Substitutions in a nanobody against a Zunongwangia DUF7793 protein

The target is a DUF7793 domain-containing protein from Zunongwangia, or possibly one domain of it.

Target sequence: MQKHYSNIYAEFWIEDHILYVIFKPNTILNLQGAKKIVADRLQFQQSREYAVYCDIRGLLKVDYDARIYLTKEGVWGIIAIAFIVEEHRTDTFARYYKISRKFGIPIRIFRDPTEGKAYIHQL

Starting nanobody, numbered sequentially along the chain: QVQLQESGGGLVQAGGSLRLSCKASGIPISNFLMTWYRQAPGKERELVALISDGGYPYTVDSVKGRFTISRDNVQNTVYLEMNNLKPEDTAVYYCNAMSYGRRASYWGQGTQVTVSS

Structure prediction before any mutation:
Amino acid sequence: MQKHYSNIYAEFWIEDHILYVIFKPNTILNLQGAKKIVADRLQFQQSREYAVYCDIRGLLKVDYDARIYLTKEGVWGIIAIAFIVEEHRTDTFARYYKISRKFGIPIRIFRDPTEGKAYIHQL
Amino acid sequence: QVQLQESGGGLVQAGGSLRLSCKASGIPISNFLMTWYRQAPGKERELVALISDGGYPYTVDSVKGRFTISRDNVQNTVYLEMNNLKPEDTAVYYCNAMSYGRRASYWGQGTQVTVSS
């Protein structure tokens, strides 16, 4: 039975030991929202570790302090990430690549959801 | 061997205060995310507060302004200061420690907090 959770920012569910986090359309994320997402995610996964399929195509804007929080506090409980991004996204993932190198957390970016899902299932 | 030991629970009247402690052994908590959860009878464990390795605290809305999480890396201990306690705060309180990446999380055995009206 698939466990599912939704807050005002994202949908969460676990399938085949992969945590899906799907950001809702036109989401604007400030620091308080980033803190809420991290706490809700950790609550949802009961502080167990998961590989994450993270669809950020719904993110319209992420404030600078929220971005810092997500790349530091936002990776707890994550063992790998597949990000799904829209085709012309120009966001930098440099902070995530620094975390990946430091802690051995594989991070890949995909524009095709099917490829992202295939990648995260192979881990 | 890693152990987390909660203490400081008990029976308290509504409006009262308690300070929970979580003493760690076998790991230095300095590199860990420390979290307090609580579990009321018949309910799933609910996250109440967390504090990062850098000391950045967060508490959930239902306890915001009443509960304060802090850490003492020298004593290898995390605290939950609980003020203005309400009957709905009655639960077993659990400490959790989590490292970055693939390391497993660690749980304490819990300490009972009972708030009488």

Nothing here was measured: all structures and effects on binding are computed predictions.

The first design made two CDR3 substitutions, M98V and S99D. The binder's Met98 lay against the target's Leu42, Ser47, Trp76 and Gly77, while Ser99 only grazed Glu49 and Trp76. My read of the prediction: probably a large loss in affinity. The model could not place this variant reliably. Valine may have been too short, or aspartate repelled by Glu49, but this design could not separate the two. Both were dropped.

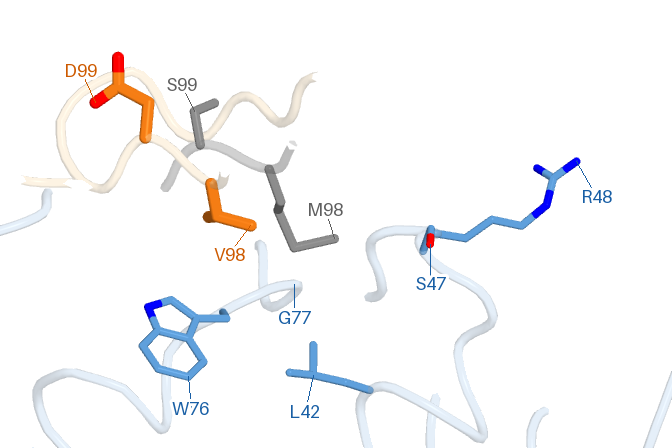
M98V and S99D with the target's Leu42, Ser47, Trp76 and Gly77, showing old side chains in gray, new ones in orange and target residues in blue. Here and below, any dashes link polar atoms that lie close in one sampled model; a bond that most other predictions lack is treated as absent in the text.

Next came F32I in CDR1 and A104G in CDR3. Phe32 had brushed the target's Trp76, and Ala104 its Glu49. The pair appeared beneficial to predicted binding. Ile32 remained a marginal contact, but Gly104 formed a backbone hydrogen bond to Glu49. Glycine's flexibility may have let the loop settle closer, though neither substitution was tested alone. Both were carried forward in the best design so far.

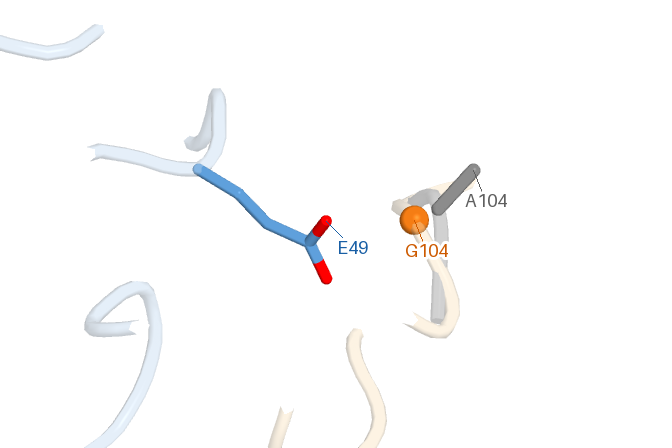
A104G beside the target's Glu49.

N31D and G104D put aspartates in CDR1 and CDR3. Asn31 had only skimmed the target's Trp76, while Gly104 bonded to Glu49 through its backbone. The variant's modelled grip was looser than before. Asp31 still skimmed Trp76, but Asp104 had no lasting contact with the target. An acid beside Glu49 and the loss of glycine's flexibility were plausible causes, although N31D may have contributed. Neither was kept.

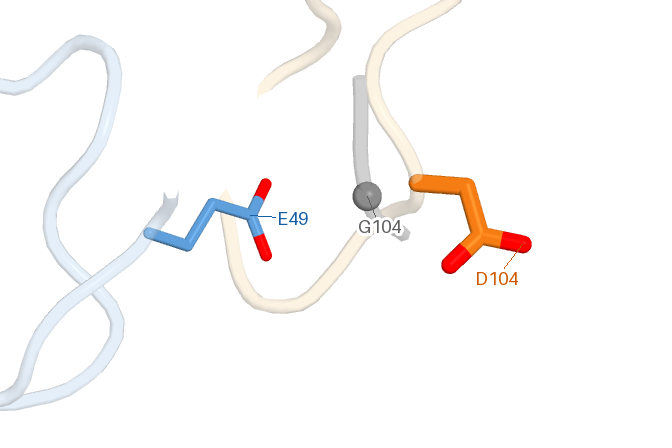
G104D beside the target's Glu49.

R103H changed a CDR3 arginine whose backbone hydrogen-bonded to the target's Glu49. Going by the model, it probably made no real difference to affinity. His103 made the same bond, which suggested that the main chain mattered more here than the positive charge. The best design so far kept its arginine.

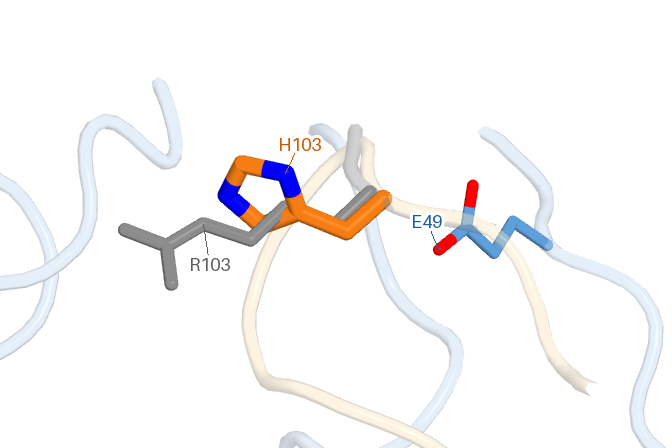
R103H with the target's Glu49.

The next design combined L33M in CDR1 with S52P in CDR2. Leu33 had rested on the target's Trp76, and Ser52 had hydrogen-bonded to Glu73. Together the substitutions appeared detrimental to computed binding. Met33 still lay on Trp76, while Pro52 touched Glu73 without bonding to it. The binder's Tyr56 gained contact with Lys35 and a backbone bond to Glu73, and its Met98 reached Leu42. Losing the serine hydroxyl may have outweighed those gains, but methionine could have shared the blame. The pair was discarded.

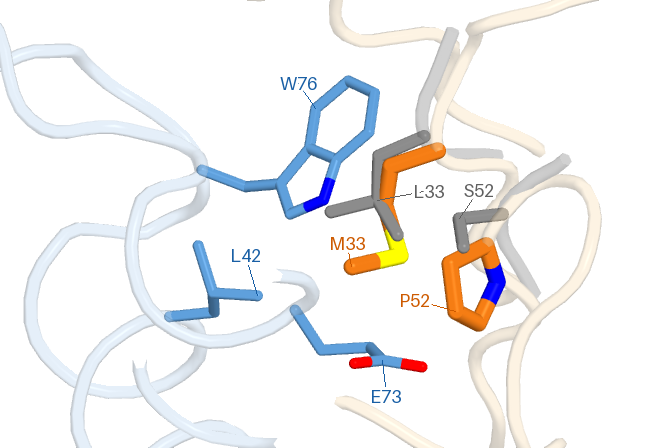
L33M and S52P among the target's Leu42, Glu73 and Trp76.

Y56H replaced a CDR2 tyrosine that leaned on the target's Tyr69 and Glu73. The predicted grip was no tighter or looser than before. The smaller histidine left Tyr69 and only grazed Glu73, so the tyrosine's packing seemed to contribute little. The substitution was not adopted.

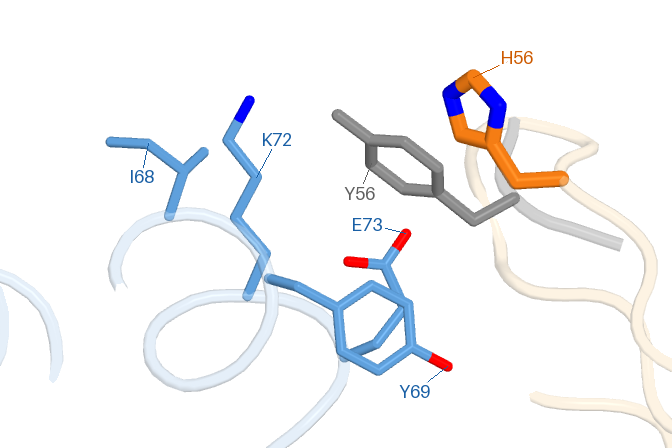
Y56H near the target's Tyr69 and Glu73.

L33Q was then paired with Y56F, changing the leucine on the target's Trp76 and the tyrosine on its Tyr69 and Glu73. Here's my read on the computed result: probably a large loss in affinity. No dependable binding arrangement emerged. Since position 56 had tolerated histidine, suspicion fell on glutamine, a polar group placed where leucine had covered an aromatic ring. That remained an inference, and both were dropped.

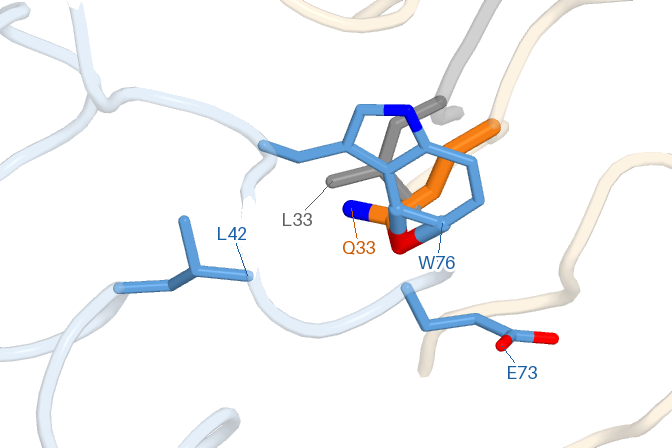
L33Q with the target's Leu42, Glu73 and Trp76.

Y100V and S105T both fell in CDR3. Tyr100 had lain across the target's Val75, Trp76 and Phe103, and Ser105 had hydrogen-bonded to the backbone of Ser47. The pair appeared inconsequential for predicted binding. Val100 kept Trp76 and Phe103 but lost Val75, while Thr105 gave up the bond and only brushed Ser47 and Glu49. A smaller hydrophobic residue may have been enough for the two target rings. Neither substitution was carried forward.

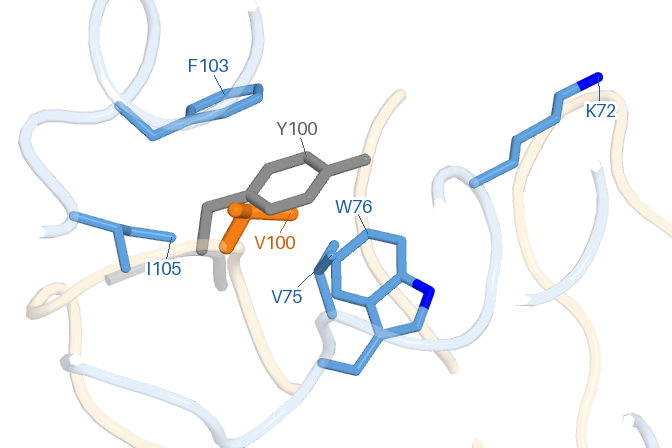
Y100V with the target's Val75, Trp76 and Phe103.

R102L swapped out a CDR3 arginine that rested on the target's Ile79. In the model, the variant held on about as tightly as before. Leu102 made no persistent contact, and the binder's Arg103 lost its backbone bond to Glu49. Its Tyr100, however, gained hydrogen bonds to the backbone of Val75 and Trp76 and contact with Ile105. These shifts may have cancelled out, and Arg102 stayed.

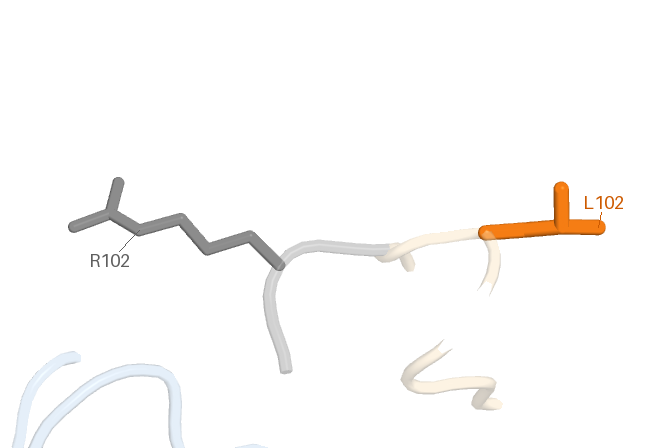
R102L with the old binder laid onto the new pose, where no target residue is close enough to be drawn.

R102K put lysine in place of the same arginine on the target's Ile79. My read of this prediction: probably no real difference. Lysine preserved the contact, presumably through its long hydrocarbon stem. With leucine also tolerated, neither the charge nor the contact looked essential. The best design so far was unchanged.

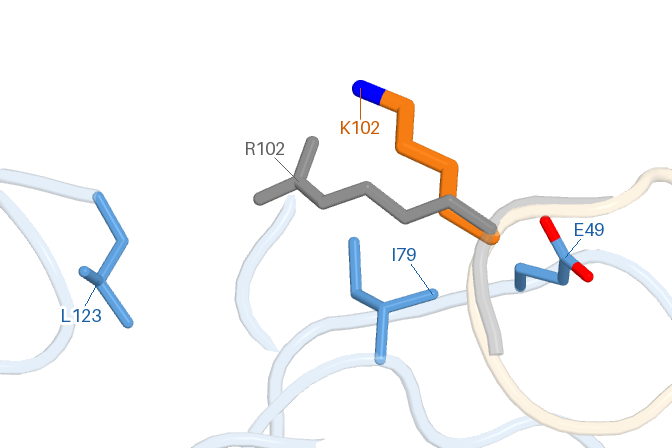
R102K with the target's Glu49, Ile79 and Leu123.

The following design joined N31W in CDR1 to Y58T in CDR2. Asn31 had been at the fringe of the target's Trp76, and Tyr58 had covered Lys35 and Ala39 on a target helix. The combination appeared detrimental to modelled binding. Trp31 still only grazed Trp76. Thr58 kept Lys35 and hydrogen-bonded to Tyr69, but left Ala39. In the binder's framework, Trp107 picked up Ser47, while Tyr37 lost its packing on Ser47 and its bonds to the backbone of Leu42 and Ser47. That disturbance may explain the result, though it could not be pinned on either substitution. Both were left behind.

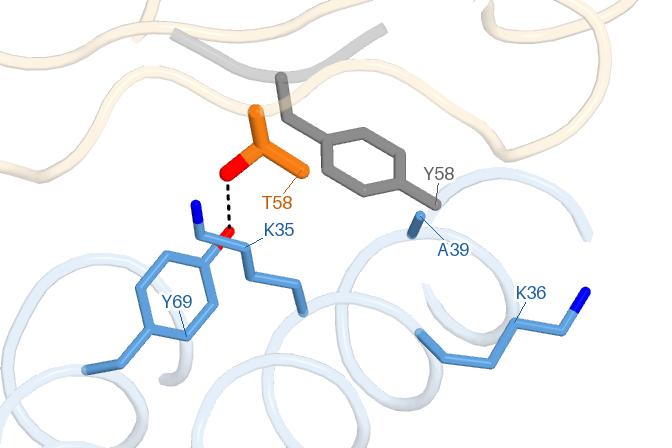
Y58T with the target's Lys35, Ala39 and Tyr69.

I32S came with a repeat of Y56H. Ile32 had brushed the target's Trp76, and Tyr56 had leaned on Tyr69 and Glu73. The computed grip was neither tighter nor looser than before. Ser32 still brushed Trp76, His56 skimmed Lys72 and Glu73, and the binder's Arg103 lost its backbone bond to Glu49. Because Y56H alone had been neutral, position 32 seemed not to need a hydrophobic side chain. The pair was not kept.

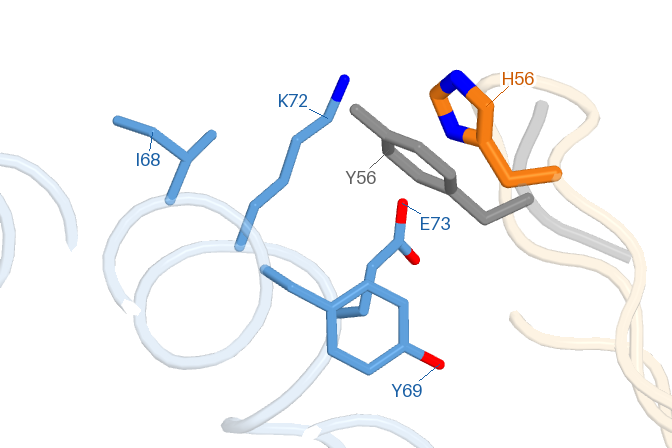
Y56H with the target's Tyr69, Lys72 and Glu73.

Y58I changed only the tyrosine covering the target's Lys35 and Ala39. Judging from the model, there was probably no real difference in affinity. Ile58 held Lys35 but not Ala39, and the binder's Tyr37 gained contact with Gln46. The ring thus looked dispensable, and losing Ala39 was unlikely to explain the earlier threonine design by itself. Tyr58 was retained.

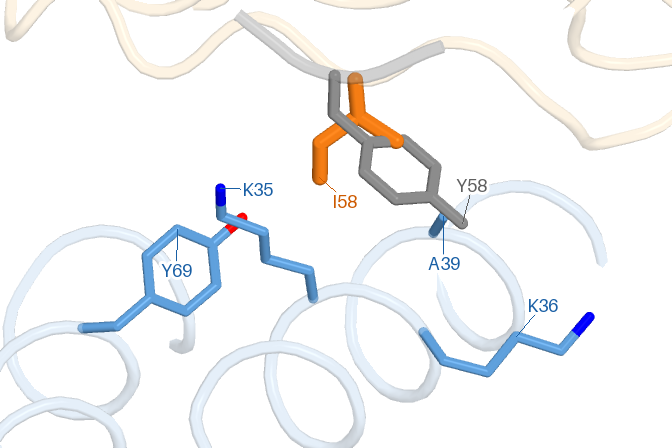
Y58I with the target's Lys35 and Ala39.

M98V returned, this time alone. In the best design so far, Met98 nestled against the target's Ser47, Trp76 and Gly77. The substitution appeared strongly detrimental to predicted binding. Val98 reached only Trp76. The binder's Tyr37 lost its bond to the Ser47 backbone, its Glu44 left Gln46, and its Leu47 slid from Leu42 to Ala39, while its Asn96 and Trp107 found Ser47. Valine, short and branched next to the backbone, probably could not fill the site, letting the framework shift. It was dropped, and could by itself have accounted for the first design's result.

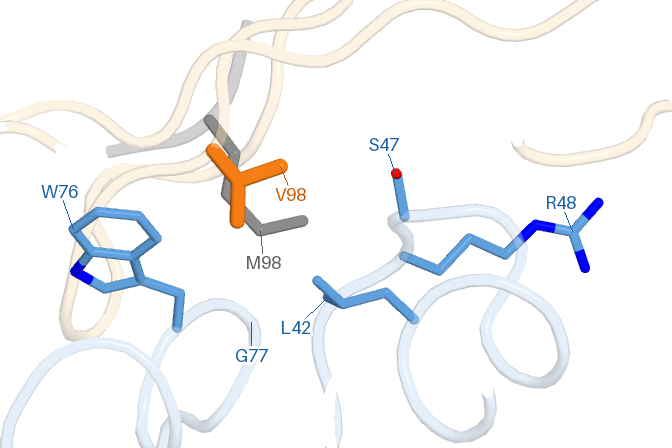
M98V with the target's Ser47, Trp76 and Gly77.

Y58R placed arginine where the binder's tyrosine covered the target's Lys35 and Ala39. The modelled grip was far looser than before, and no trustworthy pose was found. As uncharged isoleucine had been tolerated, a likely cause was a positive charge brought up against the target's Lys35 and Lys36. The arginine was not kept.

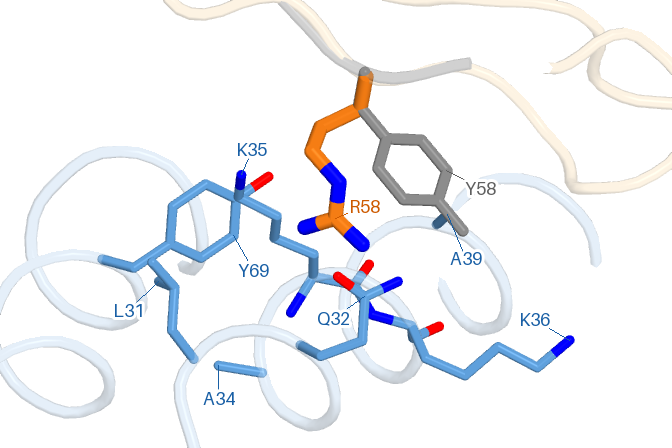
The Y58R variant laid onto the earlier design's pose, with the target's Lys35, Lys36 and Ala39.

M98L put leucine in place of the methionine against the target's Ser47, Trp76 and Gly77. Here's my read on the prediction: probably a gain in affinity. Leu98 touched the same residues, so the contacts alone did not explain it. Leucine reaches farther than valine and is less flexible than methionine, so it may have filled the site more snugly. The substitution was kept.

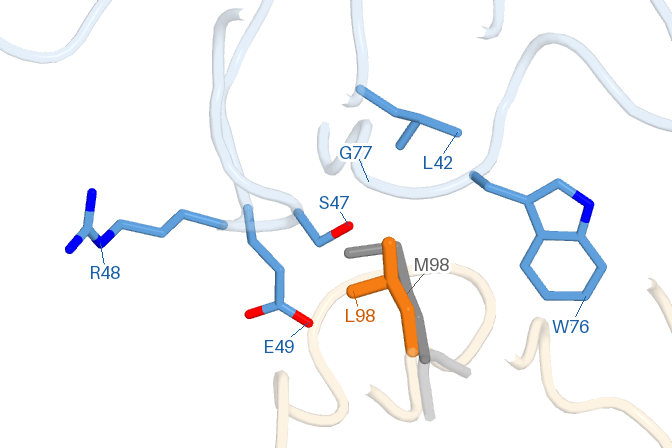
M98L with the target's Ser47, Trp76 and Gly77.

That made the best design overall the one carrying F32I, M98L and A104G. It had a confidently modelled interface and was predicted to bind far better than the starting nanobody.

Final sequence: QVQLQESGGGLVQAGGSLRLSCKASGIPISNILMTWYRQAPGKERELVALISDGGYPYTVDSVKGRFTISRDNVQNTVYLEMNNLKPEDTAVYYCNALSYGRRGSYWGQGTQVTVSS

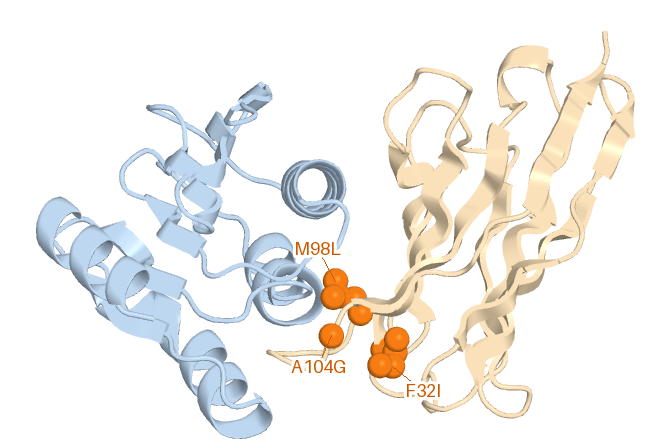
The whole final complex, with the target pale blue, the binder pale orange and side chains that differ from the start as orange spheres.

For this target, the predictions favor hydrophobic cover around its Trp76, supplied by binder positions 33, 98 and 100. Position 98 gave the clearest lesson, with leucine ahead of methionine and valine far behind. Leucine is the safest choice at 33, while 100 appears to accept either tyrosine or valine. The binder's framework also carries the interface: Tyr37, Arg45 and Leu47 engage the target's Leu42, Gln43, Gln46 and Ser47 through hydrogen bonds and packing. They were never substituted, but Tyr37 lost bonds in some designs predicted to be weaker.

Around that core, the predictions favor a serine at binder position 52 to bond with the target's Glu73, an uncharged, largely hydrophobic residue at 58 against its Lys35, and glycine at 104 to bring the backbone to its Glu49. Binder positions 32, 56, 102, 103 and 105 look more forgiving. The main things to avoid are valine at 98 and a positive charge at 58. Glutamine at 33, proline at 52 and acids near the target's Glu49 are also suspect, though each was seen only alongside another substitution.